Biochemist: This site on the chemotaxis protein CheW mixes greasy valines and isoleucines with charged side chains, so a binder must cover the former without stranding the latter.

The target sequence is MQEKDSKQLSGEMIQVVSFSLGNEEYGVEIAQVQEINRMVQITHVPRAPHFMEGVINLRGQLIPIIDLRARFGMPRVEHTKNTRIVVTEIGSKRVGMVVDAVSEVLRVPVEQVEEAPEMISGVETEYIRGVGKLGDRLIIMLDLQRVISASEKRELETLDAAAPEATAPEATAAP

The starting minibinder is DPILELFREFIREEMRLYFLDFIGYPDGPRVLRVFMMVKLDKFVKKHGLTEEQFQKAVKIIDEVLKEFVEAWRAQ

Modelled complex:
């Protein structure tokens, strides 16, 4: 008699990359993460949408950068050696998000991810997948696909389609 | 460079322990790479690396990952 099999089946785990912003611990599913990079110099783009801090050049590809502290209404801080860029894919476009530090990969039981309180940490609940409880740790689970609004996604797509030659680094063509 | 050889052995062992946990994801090699980049961050906090050493450590992750994926697919 395998009456305990429902516990094993309901014990599904998700793998979460945890990171810090201020005094809070956040997480995203590892499958949403394309890569994690150290900070590089962010280049201001004159016609960039206001939610975009700028771009970085990652192996010849321009990646728009969003500062999550600013989006969540947190005070800006200087970047440190621990600051990381978490890159995700939204539609067909890669987007980088600046976090204070990346901590570890955690295994979180799916049933331990509860609906977020409406007022948690000043973060809009639409960005939040839920809150994971792991022992005494509370991990604010984000859905990176929701952090950028539909209108902001359209702005990113418009910028990509309209701008590459005008805003690309001007390579000096051979004479 | 002794610290990069220490890192290589560390990553080989981490890959051995966790490869099967992550290779089954859609785009499993990418997910493994992200996992190993988090391990590199822990290594950097413990040992300290120059920027040049960090970049070489990233290349080591790519080398070790390629070895494991190729061996796995050859089975």
């Amino acid at each position: 008699m395998q009456e305990k099999d429902s516990k094993q089946l309901s014990g599904e785990m998700i793998q979460v990359v945890s990171f810090s912003l201020g005094n809070e611990e956040y997480g995203v599913e590892i499958a949403q993460v394309q890569e994690i990079n150290r900070m590089v110099q962010i280049t201001h783009v004159p016609r960039a949408p206001h939610f975009m801090e700028g771009v970085i050049n990652l192996r010849g590809q321009l990646i728009p950068i969003i500062d999550l502290r600013a989006r969540f209404g947190m005070p800006r801080v200087e970047h440190t050696k621990n600051t990381r860029i978490v890159v995700t894919e939204i539609g067909s476009k890669r987007v980088g998000m600046v976090v204070d530090a990346v901590s570890e990969v955690l295994r979180v039981p799916v049933e331990q991810v509860e609906e977020a309180p409406e007022m948690i940490s000043g973060v809009e609940t639409e960005y939040i997948r839920g809150v994971g409880k792991l022992g005494d740790r509370l991990i604010i689970m984000l859905d990176l696909q929701r952090v950028i609004s539909a209108s902001e996604k359209r702005e990113l797509e418009t910028l990509d389609a309209a701008a590459p030659e005008a805003t690309a680094p001007e390579a000096t063509a051979a004479p | 460079d002794p610290i990069l050889e220490l890192f290589r052995e560390f990553i080989r062992e981490e890959m051995r322990l966790y490869f099967l946990d992550f290779i089954g994801y859609p785009d499993g090699p990418r997910v493994l790479r992200v996992f190993m980049m988090v391990k590199l961050d822990k290594f950097v906090k413990k040992h300290g690396l120059t920027e040049e050493q960090f970049q070489k450590a990233v290349k080591i992750i790519d080398e070790v990952l390629k070895e494991f994926v190729e061996a796995w697919r050859a089975q």

Structural biologist: Every structure and every effect on binding here is a computational prediction, not a measurement. Initially, the binder's second helix lays V31, V34, F35 and V38 across a patch that includes target I30, V33, V102 and V105. Around it, binder D21, D41 and E51 pair with target R107, R84 and R38, respectively.

Biochemist: Is binding impaired by the binder swaps V34T and K59I?

Structural biologist: Yes, it's predicted to be. Threonine keeps valine's contacts with target I30, V33 and I36, but brings a hydroxyl among them, which may be costly to bury. Position 59 stays off the target, though its swap could also matter.

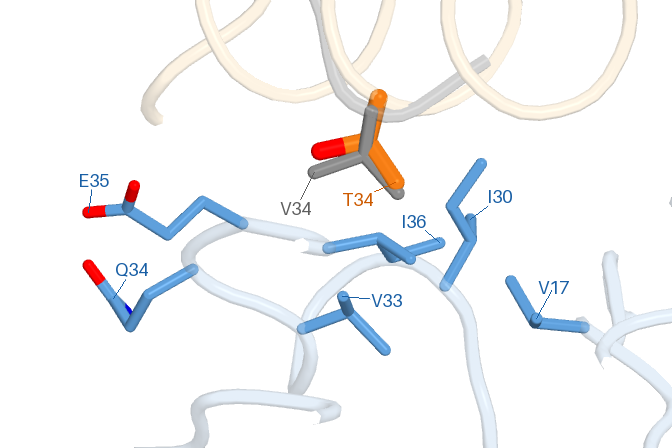
V34T near target I30, V33 and I36, with the old side chain gray, the new one orange and target residues blue. In every panel, a dashed line is a polar contact in that particular model; a bond that most other predictions lack is treated as absent in the text.

Biochemist: How's binding affected by V34T with W72Y?

Structural biologist: Very negatively, as modelled. The mutant has no reliable placement, so there are no new contacts to read. Binder W72 is away from the interface and may support the fold. Both losses share V34T, but neither isolates it.

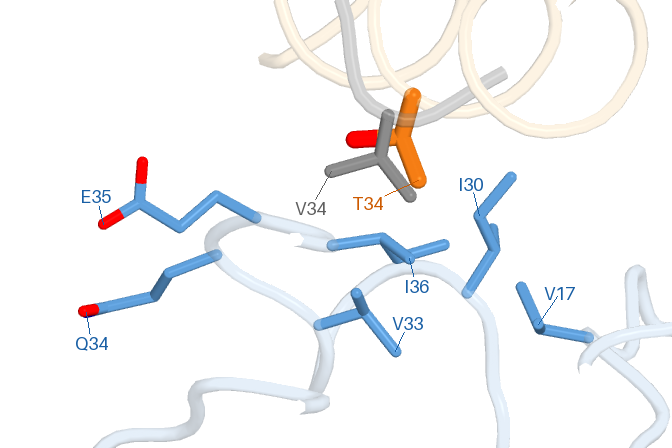
V34T beside target I30, V33 and I36.

Biochemist: Rate F35W, V38Y and D41A as modifications to binding.

Structural biologist: Very harmful, most likely; the prediction settles on no convincing complex. In the parent, F35 touches target V105, V38 nestles against target V102, E104 and V105, and D41 pairs with target R84. Enlarging two central side chains while removing a salt bridge may be too much.

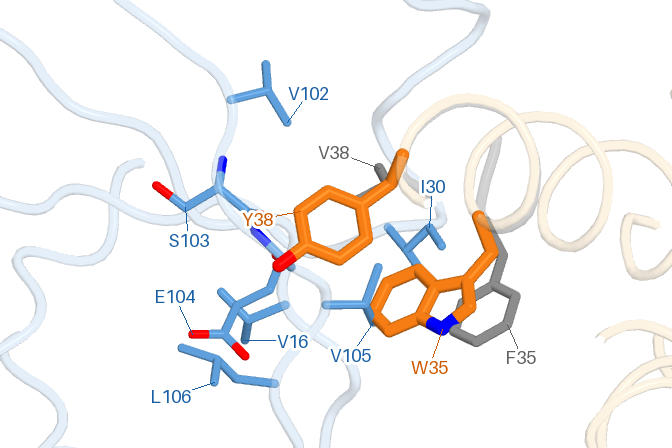
V38Y and F35W laid onto the parent's pose, near target V102, E104 and V105.

Biochemist: Is binding impaired by R33V and F35H?

Structural biologist: Yes, in the prediction. Histidine keeps phenylalanine's contact with target V105 and adds target I30, while binder Y25 loses target A31. A polar ring may suit these greasy neighbors poorly. Binder position 33 makes no lasting contact either way.

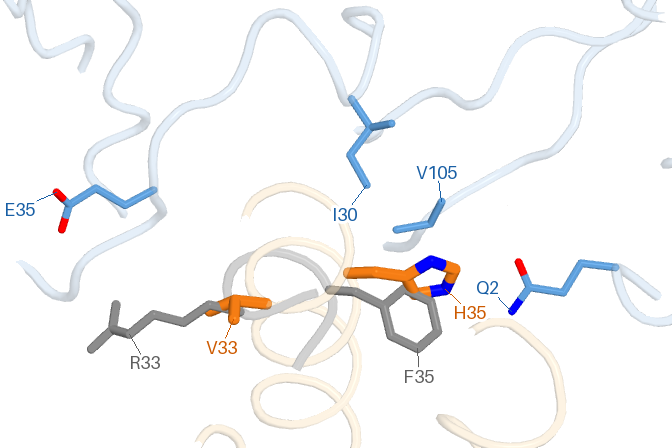
F35H and R33V with target I30, E35 and V105.

Biochemist: How's binding affected by F22H, K42R and Q55D?

Structural biologist: Positively, by the computation, so this mutant becomes the parent. D55 forms a salt bridge with target R38, where glutamine had no partner. H22 gives up phenylalanine's contacts with target Q15 and I30, and R42, like the lysine, only grazes target S103 and E104. Binder M37 also gains target I36. The charge pair is a plausible cause, but the swaps come together.

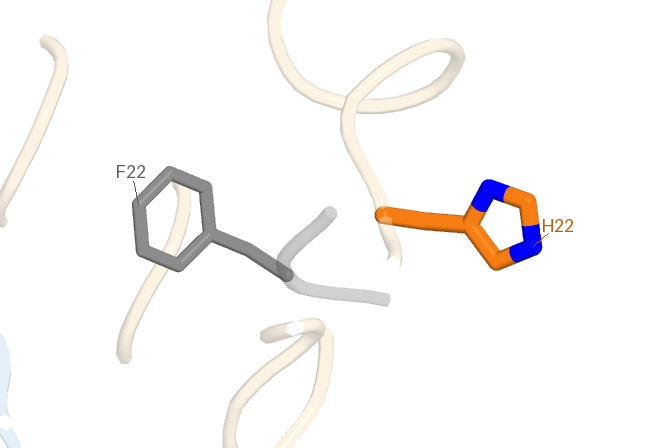
F22H, with the old binder laid onto the new pose and no target residue near enough to draw.

Biochemist: Rate M15L and F35I for their effect on binding.

Structural biologist: Beneficial, most likely; the prediction improves and both are carried forward. Isoleucine touches target I30 and V105, as phenylalanine does in the parent, and its compact, nonpolar shape may fit them better. Binder M37 loses target I36. Position 15 stays off the target, but could contribute indirectly.

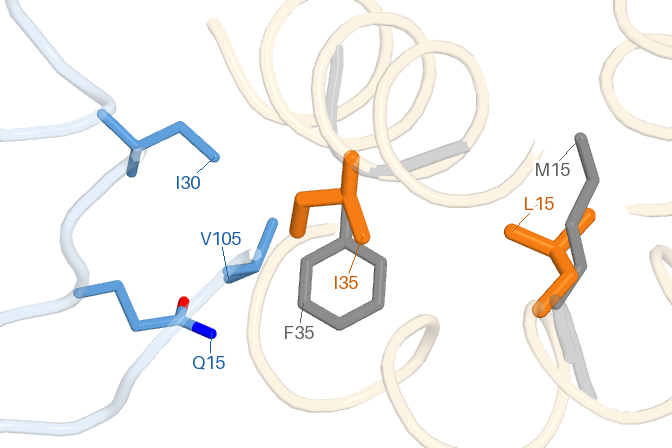
F35I and M15L with target Q15, I30 and V105.

Biochemist: Is binding impaired by I35Y and D55Q?

Structural biologist: Yes, the computed binding is weaker. Tyrosine keeps target V105 but loses target I30, and neutral glutamine gives up the salt bridge to target R38. Binder F54 also leaves target R84. Either swap could be responsible.

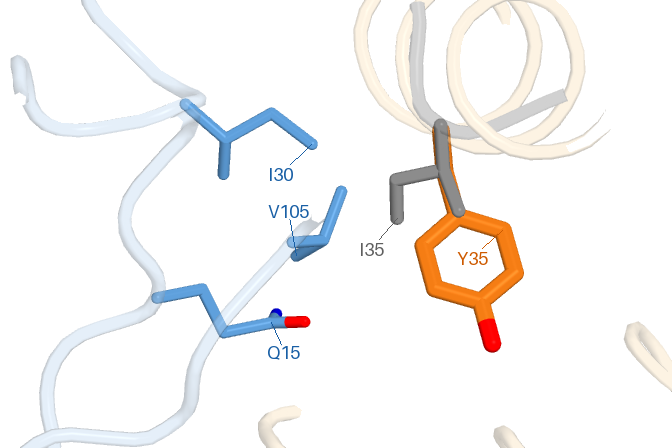
I35Y beside target Q15, I30 and V105.

Biochemist: How's binding affected by R30I and E51K?

Structural biologist: It isn't, really, in the prediction, and the parent stays. The binder sits differently, though. Its R30 hydrogen-bonds to the backbone of target V33 and leans on target Q34, whereas the isoleucine meets target S103. K51 loses glutamate's faint contact with target R38. With the pose changed, the tie says little about either position.

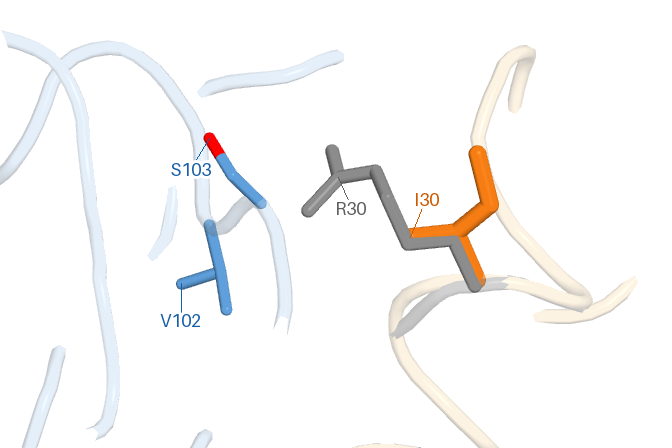
R30I near target V102 and S103, with the old binder laid onto the new pose.

Biochemist: Rate R30S and M37L as changes to binding.

Structural biologist: Neutral, most likely, so the parent stands. In the model, short serine loses arginine's contacts, while leucine rests against target E35 and I36, where methionine only brushes I36. Binder R33 gains a salt bridge to target E35 but nears target R59, a like charge, and binder D21 loses target R107. Gains and losses may cancel.

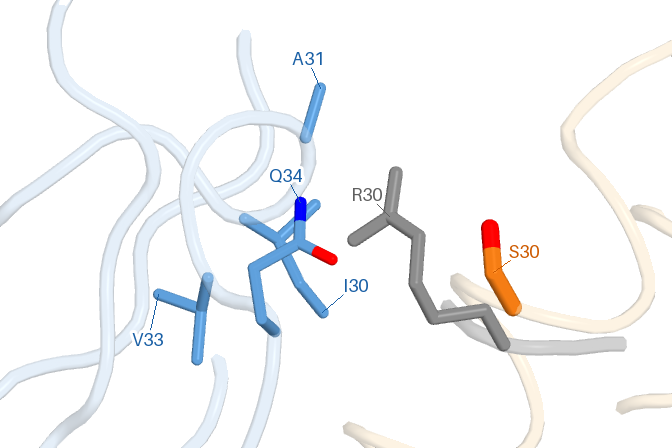
R30S near target I30, A31, V33 and Q34.

Biochemist: Is binding impaired by R30D, V38F and E51W?

Structural biologist: Yes, severely, with no dependable complex predicted. The parent's V38 is surrounded by target V17, V102, E104 and V105, and a ring may not fit, echoing the mutant with tyrosine there. Reversing the charge at binder 30 and adding bulk at 51 cloud that inference.

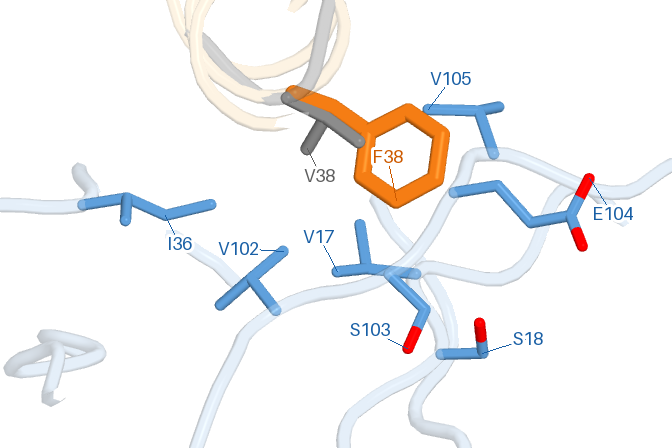
V38F laid onto the parent's pose, among target V17, V102, E104 and V105.

Biochemist: How's binding affected by V38I and D62K?

Structural biologist: Very negatively, the model says. Isoleucine keeps valine's neighbors and adds target I36, while binder F54 loses target R84. Position 62 stays clear of the target. These contacts don't explain so large a drop, and the charge reversal could be involved.

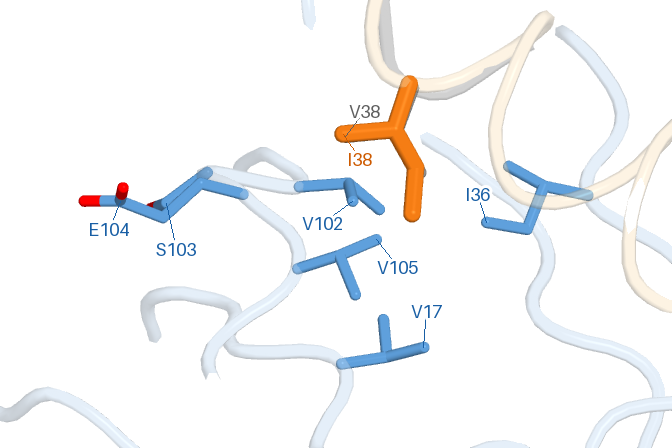
V38I among target V17, I36, V102, E104 and V105.

Biochemist: Rate V38L and D41S for binding.

Structural biologist: Neutral, most likely; the prediction leaves the parent in place. Leucine reaches the same target residues as isoleucine, so an extra carbon can apparently be accommodated, perhaps depending on where the side chain branches. Serine trades the salt bridge with target R84 for a hydrogen bond. Binder Y18 and M37 gain contacts with target V105 and I36, which could mask a cost.

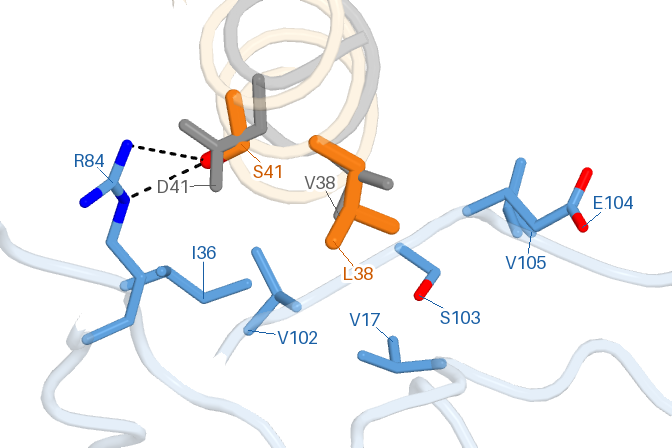
V38L and D41S with target V17, I36, R84, V102 and V105.

Biochemist: Is binding impaired by I35F and D55Q?

Structural biologist: Yes, badly, as computed. The binder shifts, and phenylalanine meets target E35 instead of I30 and V105. Glutamine loses the bridge to target R38, and binder D21 loses its bridge to target R107. Both mutants pairing a ring at 35 with D55Q fall behind, which suggests that isoleucine, aspartate or both matter.

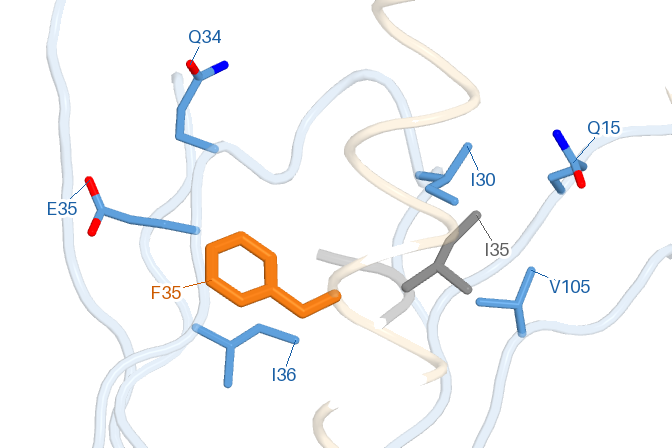
I35F with target I30, E35 and V105.

Biochemist: How's binding affected by G48N and F54Y?

Structural biologist: Positively, in the model, making this the parent. Asparagine lets the binder's loop hydrogen-bond to target K81, where glycine has no side chain to offer. Tyrosine keeps phenylalanine's contacts with target R38 and R84; rings lie well against arginines, and a hydroxyl may suit such polar surroundings. Either swap could supply the gain.

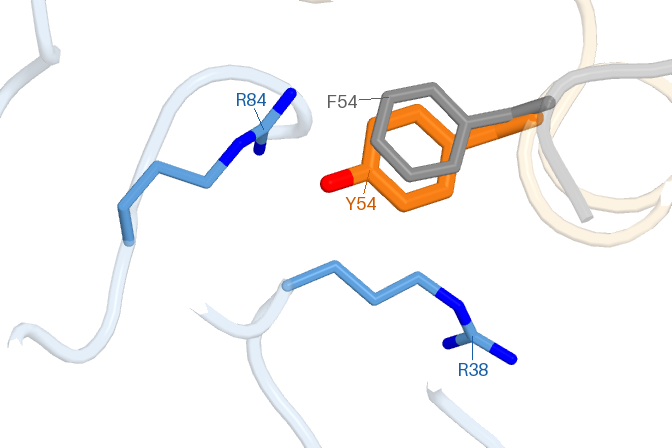
F54Y beside target R38 and R84.

Biochemist: Rate Y18E and D41Y as modifications to binding.

Structural biologist: Very harmful, most likely. In the prediction, E18 hydrogen-bonds to target Q15 and pairs with target R107, both of which tyrosine only skims. But Y41 replaces the salt bridge to target R84 with nonpolar contact to R84 and V102, the binder shifts, and its N48 loses target K81. Since serine at 41 appears tolerated, bulk may matter more than the lost charge.

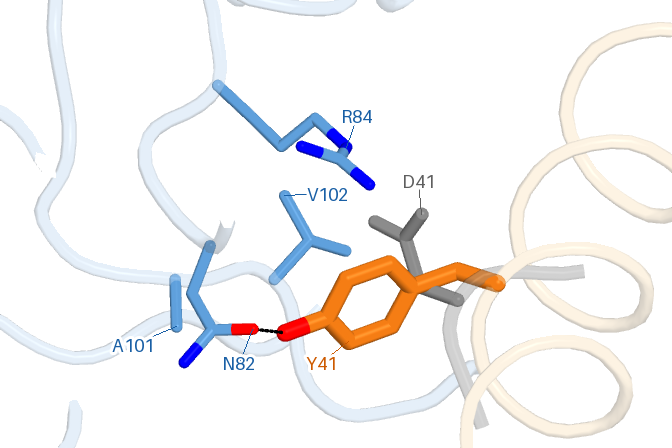
D41Y near target N82, R84, A101 and V102.

Biochemist: Which design comes out best overall?

Structural biologist: The one carrying M15L, F22H, F35I, K42R, G48N, F54Y and Q55D. Its predicted binding is far better than the start's, with a confidently modelled interface.

Its sequence is DPILELFREFIREELRLYFLDHIGYPDGPRVLRVIMMVKLDRFVKKHNLTEEQYDKAVKIIDEVLKEFVEAWRAQ

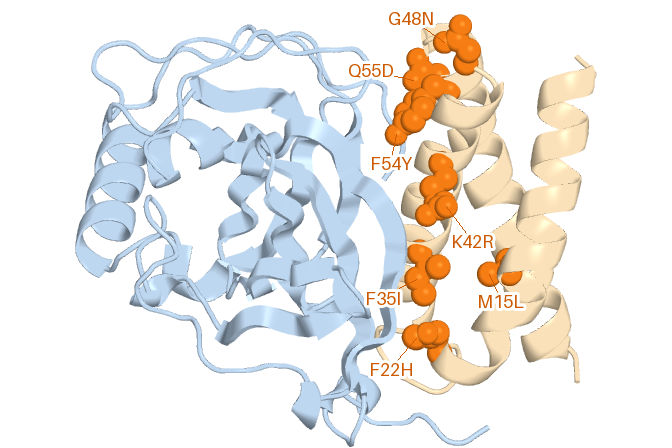
The final complex, with the target pale blue, the binder pale orange and side chains that differ from the start as orange spheres.

Biochemist: So what does this target want from a binder?

Structural biologist: The predictions favor a compact aliphatic center: binder V31, V34 and I35 around target I30, with I35 also reaching target V105, and V38 against target V17, V102 and V105. Leucine at 38 appears acceptable.

At the rim, they favor complementary charges, with binder D21, D41 and D55 facing target R107, R84 and R38, and binder R42 facing target E104. Binder Y54 lies against target R38 and R84, while binder H22 and N48 hydrogen-bond to target Q15 and K81. Binder R30 contacts the target backbone but seems replaceable.

They disfavor mutants with threonine at binder 34, rings at 35, 38 or 41, isoleucine at 38, or a return to glutamine at 55. Those swaps all come with others, so each warning is an inference.